# A minibinder for ORF084 of Staphylococcus phage Twort

The surface that this binder covers on ORF084, a protein of Staphylococcus phage Twort, is mostly helical, with nonpolar side chains lying among polar and charged ones. The binder is a helical chain of 74 residues. All structures and effects on binding described here come from computation, not experiment.

Target sequence: MSKLDLLKDIDIVEYLEERDVVEGVVGKHNVTVRKVLDSEYVITVEGVKYEKVEGFDLLVELYQIKYFTKEDMNKKLEKISSDIQKVKLEKELREELNSLLKGIEENLVHIKALLLTSEEQGYTQNLFKLNTGYESIKIMNDIIKFIKHK

Starting binder: MTAEEERELARLVFRAAVSAEGEEFIENHPEIEETFPELAELMYAEPETLEEGRALIRRRRELLREFEARRAAQ

Modelled complex:
Amino acid sequence: MSKLDLLKDIDIVEYLEERDVVEGVVGKHNVTVRKVLDSEYVITVEGVKYEKVEGFDLLVELYQIKYFTKEDMNKKLEKISSDIQKVKLEKELREELNSLLKGIEENLVHIKALLLTSEEQGYTQNLFKLNTGYESIKIMNDIIKFIKHK
Amino acid sequence: MTAEEERELARLVFRAAVSAEGEEFIENHPEIEETFPELAELMYAEPETLEEGRALIRRRRELLREFEARRAAQ
Repeated sequence: MSKLDLLKDIDIVEYLEERDVVEGVVGKHNVTVRKVLDSEYVITVEGVKYEKVEGFDLLVELYQIKYFTKEDMNKKLEKISSDIQKVKLEKELREELNSLLKGIEENLVHIKALLLTSEEQGYTQNLFKLNTGYESIKIMNDIIKFIKHK
Repeated sequence: MTAEEERELARLVFRAAVSAEGEEFIENHPEIEETFPELAELMYAEPETLEEGRALIRRRRELLREFEARRAAQ
């Protein structure tokens, strides 16, 4: 039975305007989102209550769940940075990876700030940028894994 | 490094570079495939070597500057 993908199949904020709850998937996780007030939501991941979020933070939190469970994003980025320094690489490639990581970090900070202050006209575009930024972090981690296992 | 290993690494690095600039505009700007097809096609490039990947990254940056210049002129 195919499950509803809460980020791809619906506009979840619009969907919850007239509904109290939706169940589906976010990435590989079973997720339930319940509206408790007009702009307050409770997210449950794999049956465990996760946290209460407000307004536009709902989508930011769901994208974080898609790519990273409840882990601290800053710790993830610090680990990738540390791994780039530790793995055996040519100097030029290491510098290229560090530059890419720095660009990803700066872009994510900018996009999150835009989402917190965005009017609805730019919101969808900034969500695509956020998803691309999180995908970049996943790709950086895959590069580290590839180098470590060759 | 084997040629297969270099190809996989080059493709991962290129994809990271494309994603790091927040460039997933193709889905939101379908007109790009008609009006700027080289930029649209480059988003799906698959380099075979690290050197080729770097050249593609440079070419992509040139095309992005052209795209932004065209939008600013409208």

At the outset, the binder's first helix lies along the target's Phe146, Ile143, Ile139 and Ser136. The following loop reaches Thr132, Phe128 and Gln125, and the fourth helix pairs with Glu92 and Glu96. Each step makes several swaps in the baseline, the best design so far. Swaps are always in the binder, and every residue numbered 90 or above belongs to the target.

1. Leucine 12 to histidine, glutamate 23 to arginine and isoleucine 57 to methionine: a far worse binder, by prediction. In the baseline, first-helix Leu12 rests against the target's Ile143, while Glu23 in the loop and Ile57 in the fourth helix only graze Thr132 and Glu96. The variant has no reliable placement on the target. A polar ring may be a poor partner for isoleucine, but the three swaps cannot be judged separately.

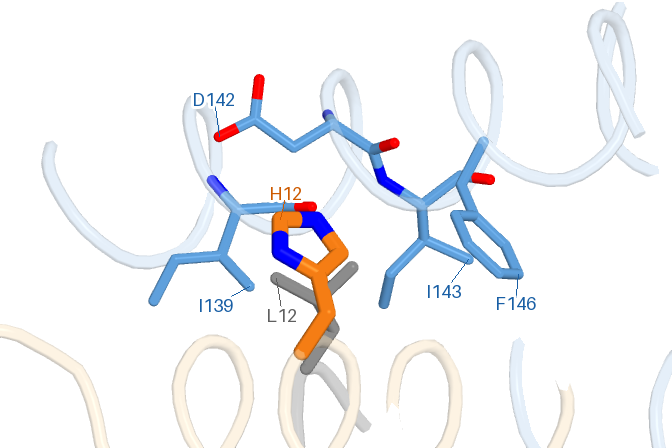
Leucine 12 to histidine, overlaid on the baseline pose near Asp142, Ile143 and Phe146, with the old side chain gray, the new one orange and target residues blue. Each close-up shows one of several predicted models, with close polar atoms joined by dashes; the text counts only contacts that most of the models share.

2. Changing glutamate 5 to leucine, glutamate 8 to phenylalanine, leucine 9 to phenylalanine and glycine 22 to histidine is predicted to weaken binding greatly. The first three residues all lie against the target's Phe146, whereas Gly22, in the loop, has no steady partner. No convincing complex forms in the model. Surrounding an aromatic ring with more nonpolar bulk looks reasonable, but two new rings may crowd it.

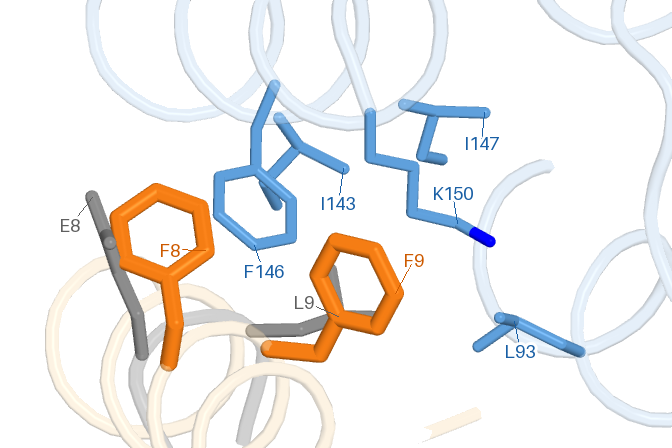
Leucine 9 and glutamate 8 to phenylalanine, overlaid on the baseline pose near Leu93, Phe146 and Ile147.

3. The predicted effect of glutamate 5 to tyrosine, alanine 16 to leucine and glutamate 27 to threonine on binding is positive. Ala16, in the first helix, touches only the target's Ile139, but leucine reaches Leu100, Ser136, Ile139, Met140 and Ile143, apparently filling a largely nonpolar hollow. Tyr5 keeps the contact with Phe146 and adds Lys150, and Thr27 settles against Phe128, which the glutamate only brushed.

Elsewhere, the binder's Val13 gains Leu93, and its Glu21 meets Leu100 while coming close to the like-charged Glu96. Arg54 loses its salt bridge to Glu96. Better packing plausibly outweighs these costs, though no single swap can be credited. All three enter the baseline.

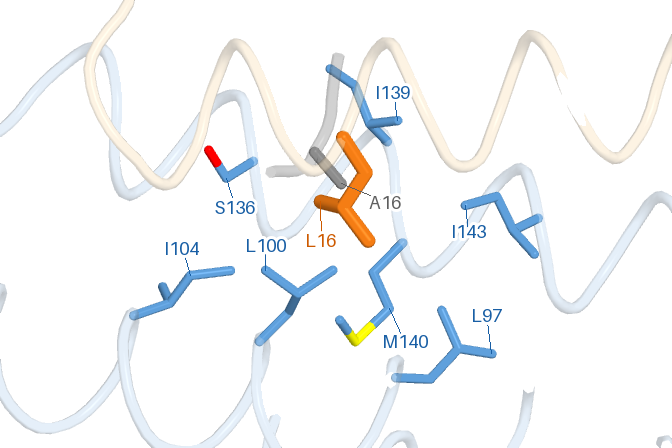
Alanine 16 to leucine among the target's Leu100, Ser136, Ile139, Met140 and Ile143.

4. Leucine 16 to phenylalanine, serine 19 to aspartate, glutamate 24 to arginine and arginine 61 to lysine, applied together, yield a far looser predicted binder. Besides Leu16 in its hollow, the swaps replace Ser19, which hydrogen-bonds to the target's Ser136, Glu24, which lies against Lys129, and Arg61, which forms a salt bridge with Glu96. The variant cannot be placed with confidence. Charge repulsion may contribute, since aspartate would sit near Glu135 and arginine near Lys129.

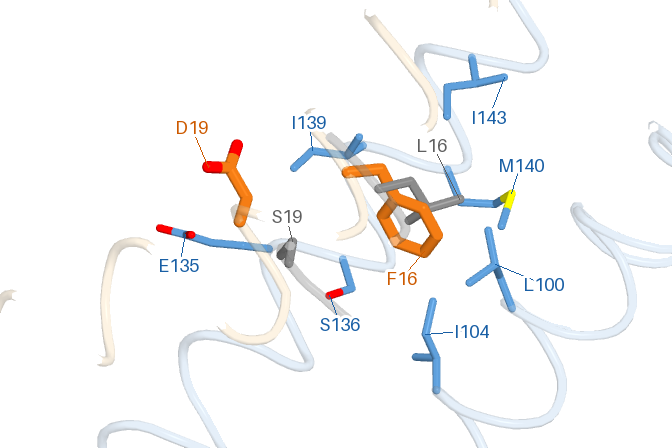
Leucine 16 to phenylalanine and serine 19 to aspartate, with the target's Leu100, Glu135, Ser136 and Ile139.

5. With glutamate 8 to leucine, leucine 16 to methionine and arginine 54 to phenylalanine, the complex is likely far looser than the baseline's. Glu8 lies against the target's Phe146, and Arg54, in the fourth helix, forms salt bridges with Glu90 and Glu92. Phenylalanine cannot supply those charge pairs, and flexible methionine may fit the hollow less snugly than branched leucine. Both ideas remain inferences, as no dependable pose emerges.

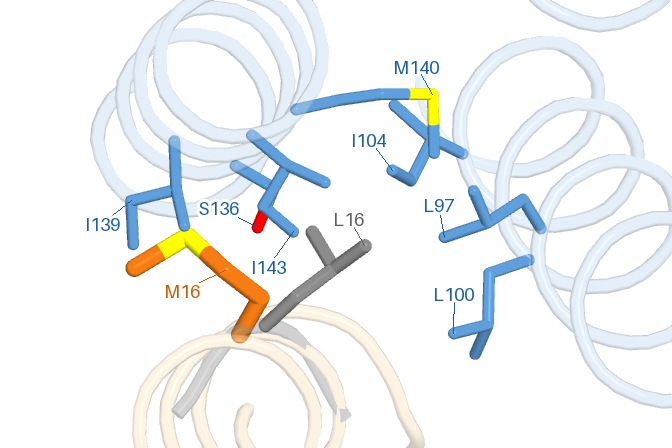
Leucine 16 to methionine, overlaid on the baseline pose near Leu100, Ile139, Met140 and Ile143.

6. Alanine 17 to valine and alanine 20 to phenylalanine: essentially no change in predicted binding. In the first helix, Ala17 skims the target's Leu100, and valine skims both Leu100 and Glu96. Ala20 touches Ile104 and makes a backbone hydrogen bond to Ser136. Phenylalanine spreads over Gly103, Ile104, Asn107 and Ser136, but the hydrogen bond disappears. Added surface may simply offset the lost bond, and neither swap is kept.

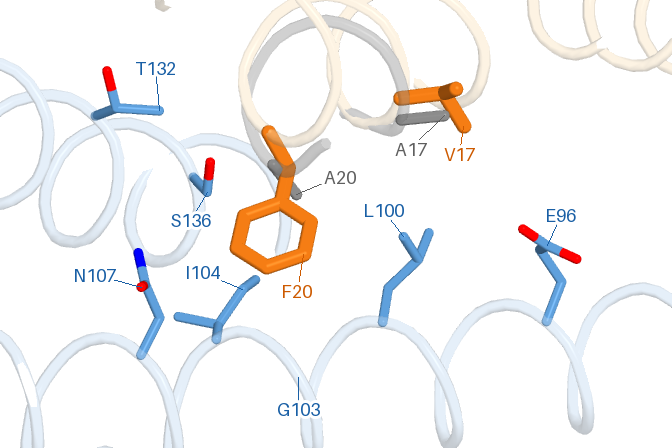
Alanine 20 to phenylalanine and alanine 17 to valine beside the target's Leu100, Ile104, Asn107 and Ser136.

7. Swapping tyrosine 5 to histidine, valine 13 to tryptophan and leucine 16 to phenylalanine sharply weakens predicted binding. The baseline has Tyr5 on the target's Phe146 and Lys150, Val13 on Leu93, and Leu16 in the hollow. The variant finds no settled position. Residues 13 and 16 are one helical turn apart, so enlarging both may hold the helix away from the target.

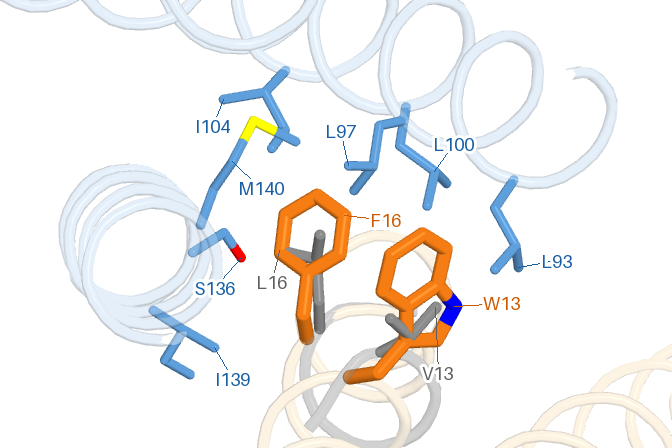
Leucine 16 to phenylalanine and valine 13 to tryptophan, with the target's Leu93, Leu97, Leu100 and Met140.

8. The computed effect of leucine 12 to asparagine, leucine 16 to phenylalanine and serine 19 to threonine is strongly negative. Leu12 covers the target's Ile143 and Phe146 in the baseline, and short, polar asparagine would probably cover them poorly. Threonine retains a hydroxyl like the one Ser19 offers to Ser136. With the hollow's occupant also changed and no trustworthy pose, the cause stays open.

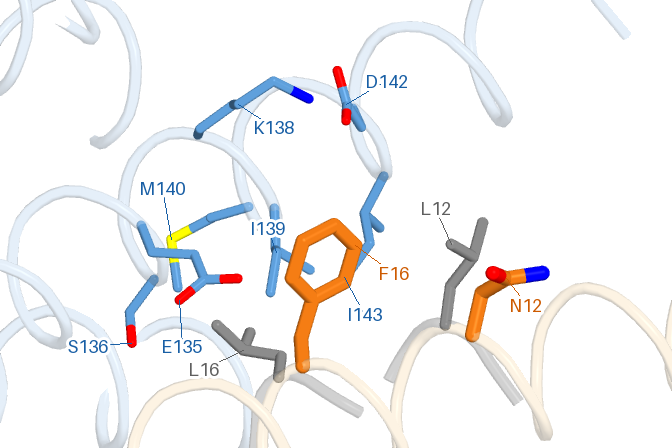
Leucine 16 to phenylalanine and leucine 12 to asparagine, overlaid on the baseline pose near Ile139, Asp142 and Ile143.

9. Tyrosine 5 to leucine, valine 13 to glutamate and glutamate 21 to aspartate, applied to this binder, yield a much looser binder in the model. No clear binding arrangement survives. Leucine lacks the ring that Tyr5 lays against the target's Phe146 and Lys150, and aspartate keeps the negative charge that Glu21 holds near Glu96. Glutamate at 13 would press a charge against nonpolar Leu93, a plausible liability.

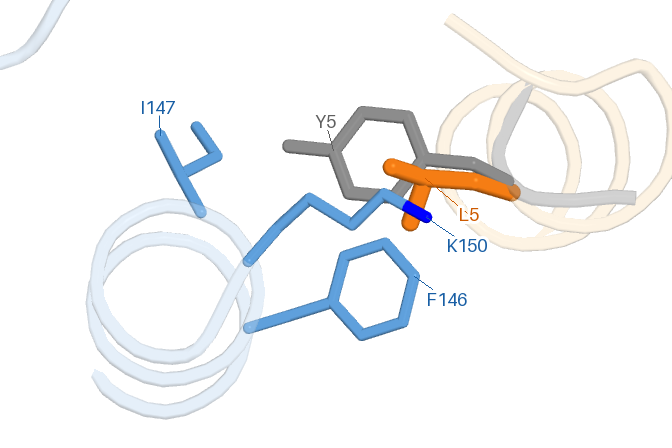
Tyrosine 5 to leucine, overlaid on the baseline pose near Phe146, Ile147 and Lys150.

10. The complex bearing leucine 12 to lysine, glutamate 23 to serine, isoleucine 26 to glutamate and glutamate 68 to lysine is likely tighter than the baseline's. Like leucine, Lys12 lies against the target's Ile143 and Phe146, and it adds a salt bridge to Asp142. Its hydrocarbon stem can cover nonpolar surface while its tip reaches an acid.

Ser23 now brushes Thr132, while position 26 in the loop and position 68 in the fourth helix have no lasting target contact before or after. Lys12 offers the most visible explanation, although it is not tested alone. All four swaps carry forward.

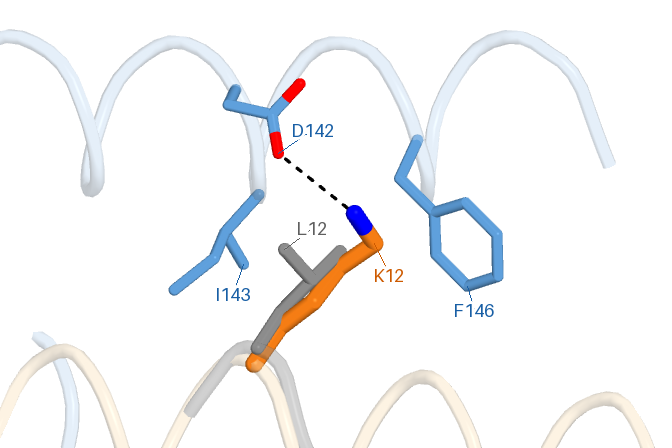
Leucine 12 to lysine beside the target's Asp142, Ile143 and Phe146.

11. Valine 13 to leucine and asparagine 28 to methionine: a worse binder, as modelled. Leu13 keeps the contact with the target's Leu93 and adds Glu96. In the loop, methionine gives up the light touch of Asn28 on Gln125 and Lys129. The binder's Ser23 moves closer against Thr132, but Leu9 loses Leu93 and Arg54 no longer packs against Glu92. The larger residue at 13 may gain its contact at the expense of others.

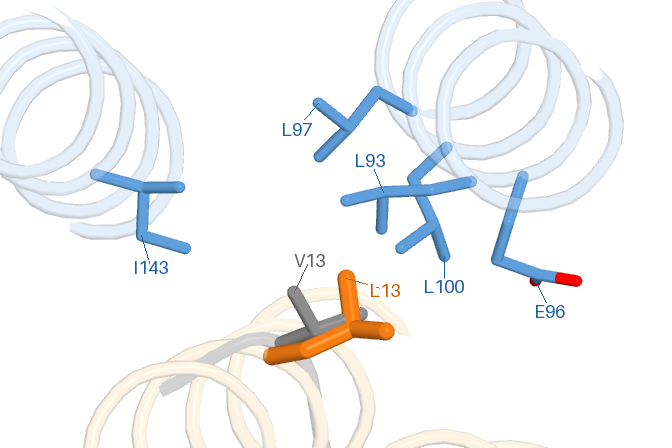
Valine 13 to leucine near the target's Leu93, Glu96 and Leu97.

12. Changing tyrosine 5 to threonine, glutamate 8 to lysine and leucine 16 to phenylalanine is expected to weaken binding severely. Tyr5 and Glu8 both adjoin the target's Phe146. The swaps shrink one and reverse the charge of the other, while setting a rigid ring in the hollow. The model gives no firm pose from which to tell these effects apart.

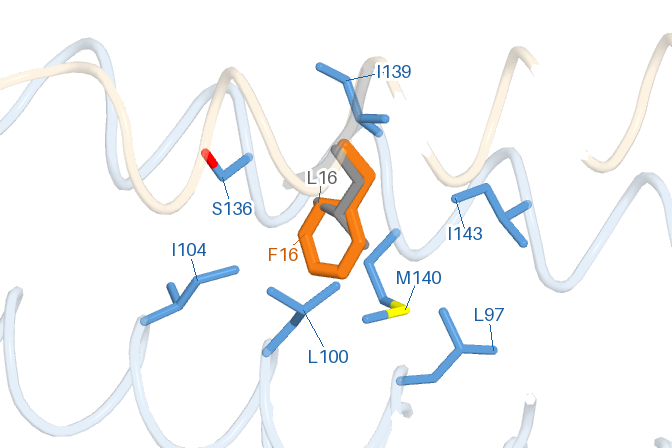
Leucine 16 to phenylalanine, with the target's Leu97, Leu100, Ile139 and Met140.

13. The effect of methionine 1 to arginine, leucine 16 to asparagine and isoleucine 57 to methionine on predicted binding is strongly negative. Met1, at the start of the chain, hardly reaches the target's Glu90, and Ile57 now rests on Glu96. The variant's position is uncertain. Asparagine is close to leucine in shape, but burying its amide among mostly nonpolar residues would probably cost hydrogen bonds to water with little in return.

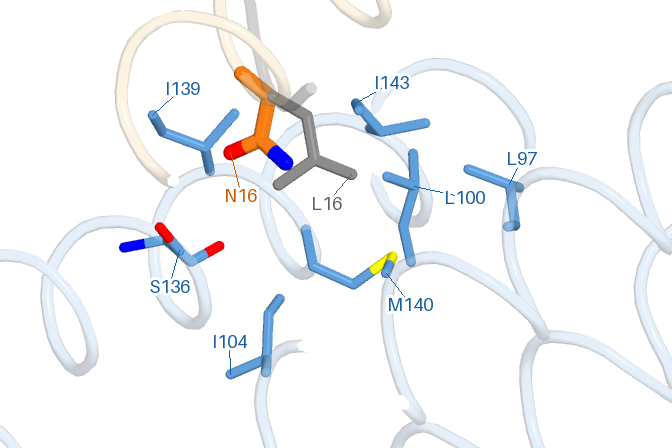
Leucine 16 to asparagine, overlaid on the baseline pose near Leu100, Ser136, Met140 and Ile143.

14. Glutamate 8 to aspartate and leucine 16 to phenylalanine together yield a far looser predicted binder, without a credible pose. Aspartate keeps the charge beside the target's Phe146, though it is shorter and less suited to a helix. Every variant with Phe16 has fared this way, which suggests a poor fit to the hollow, but other swaps have always accompanied it.

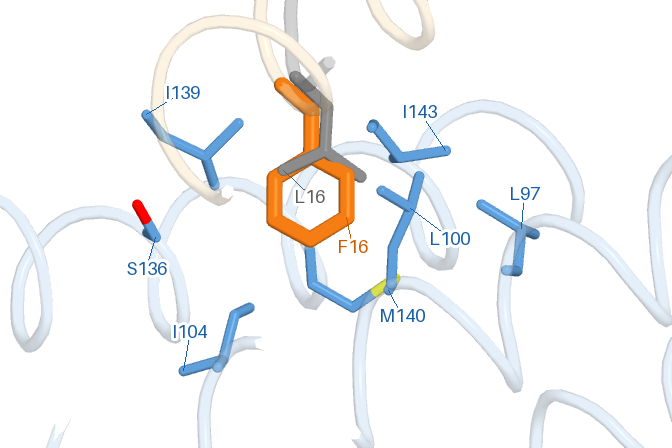
Leucine 16 to phenylalanine near the target's Leu100, Ile104, Ile139 and Ile143.

15. With alanine 17 to valine and serine 19 to valine, the complex is likely tighter than the baseline's. Val17 rests on the target's Leu100, as alanine does in this baseline. Val19 gives up serine's hydrogen bonds to Ser136 and lies against Thr132, Glu135 and Ile139. The binder's Arg15 gains a salt bridge to Glu135, while Glu24 leaves Lys129.

Nonpolar packing and the new charge pair appear to repay the lost bonds. The contacts point to position 19, though Val17 may contribute, since step 6 tested it with another partner. Both swaps join the baseline.

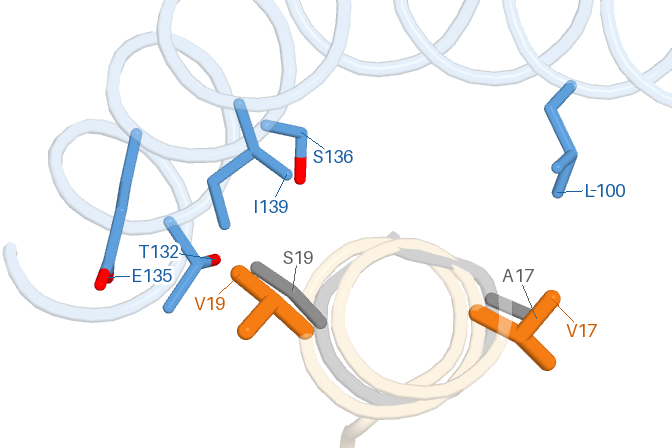
Serine 19 and alanine 17 to valine, with the target's Leu100, Thr132, Glu135 and Ile139.

16. Lysine 12 to arginine and leucine 16 to tyrosine: a worse predicted binder. Arg12 touches the target's Ile143 and Phe146, just as lysine does. Tyr16 keeps leucine's partners, adds Leu97 and Ile104, and hydrogen-bonds to the backbone of Leu97 and Leu101. An aromatic ring can therefore enter the hollow, perhaps helped by its anchoring hydroxyl. However, the binder's Ala20 loses its backbone bond to Ser136 and Arg54 loses its salt bridge to Glu92, suggesting that the larger residue disturbs the fit elsewhere.

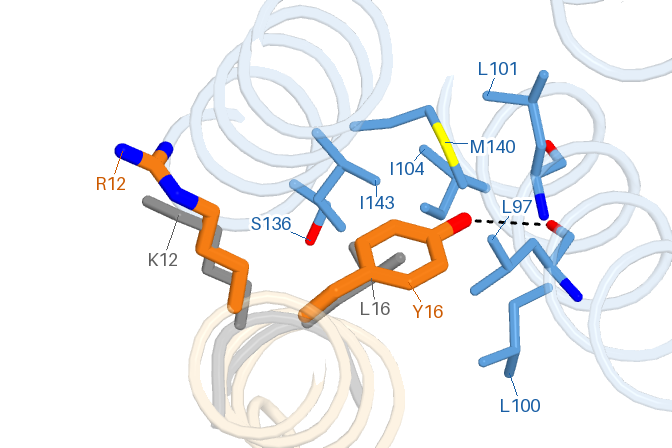
Leucine 16 to tyrosine and lysine 12 to arginine, with the target's Leu97, Leu100, Leu101 and Ile143.

The best design overall is that of step 15, combining the swaps of steps 3, 10 and 15. It has a confidently modelled interface and is predicted to bind far better than the starting binder.

Final binder: MTAEYERELARKVFRLVVVAEGSEFETNHPEIEETFPELAELMYAEPETLEEGRALIRRRRELLREFKARRAAQ

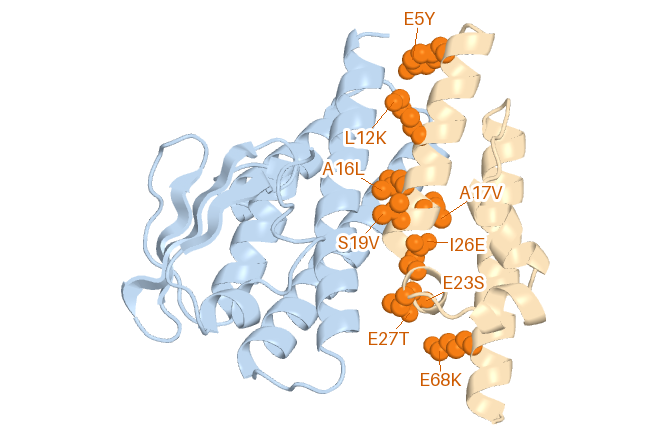
The final complex, with the target pale blue, the binder pale orange and side chains that differ from the start as orange spheres.

The predictions favor a first helix that fits closely along the target's nonpolar surface. At its center they favor leucine at binder position 16, against Leu100, Ser136, Ile139, Met140 and Ile143. Around it sit compact residues: Val13 on Leu93, Val17 on Leu100, Val19 on Thr132, Glu135 and Ile139, and Ala20 on Ile104, with a backbone bond to Ser136. The binder's Tyr5, Glu8, Leu9 and Lys12 surround Phe146, and its Thr27 meets Phe128. Position 12 appears to need a side chain that covers Ile143 and Phe146, as leucine and lysine do; the lysine's bridge to Asp142 does not persist in the final model.

At the margins, the favored design sets arginines against the target's acids: Arg15 with Glu135, Arg54 with Glu90 and Glu92, and Arg61 with Glu96. The predictions disfavor designs with aromatic, polar or flexible replacements for Leu16, bulk or charge at 13, histidine or asparagine at 12, or loss of the charge at 54. Because the swaps come in groups, these preferences rest on combinations rather than on single residues.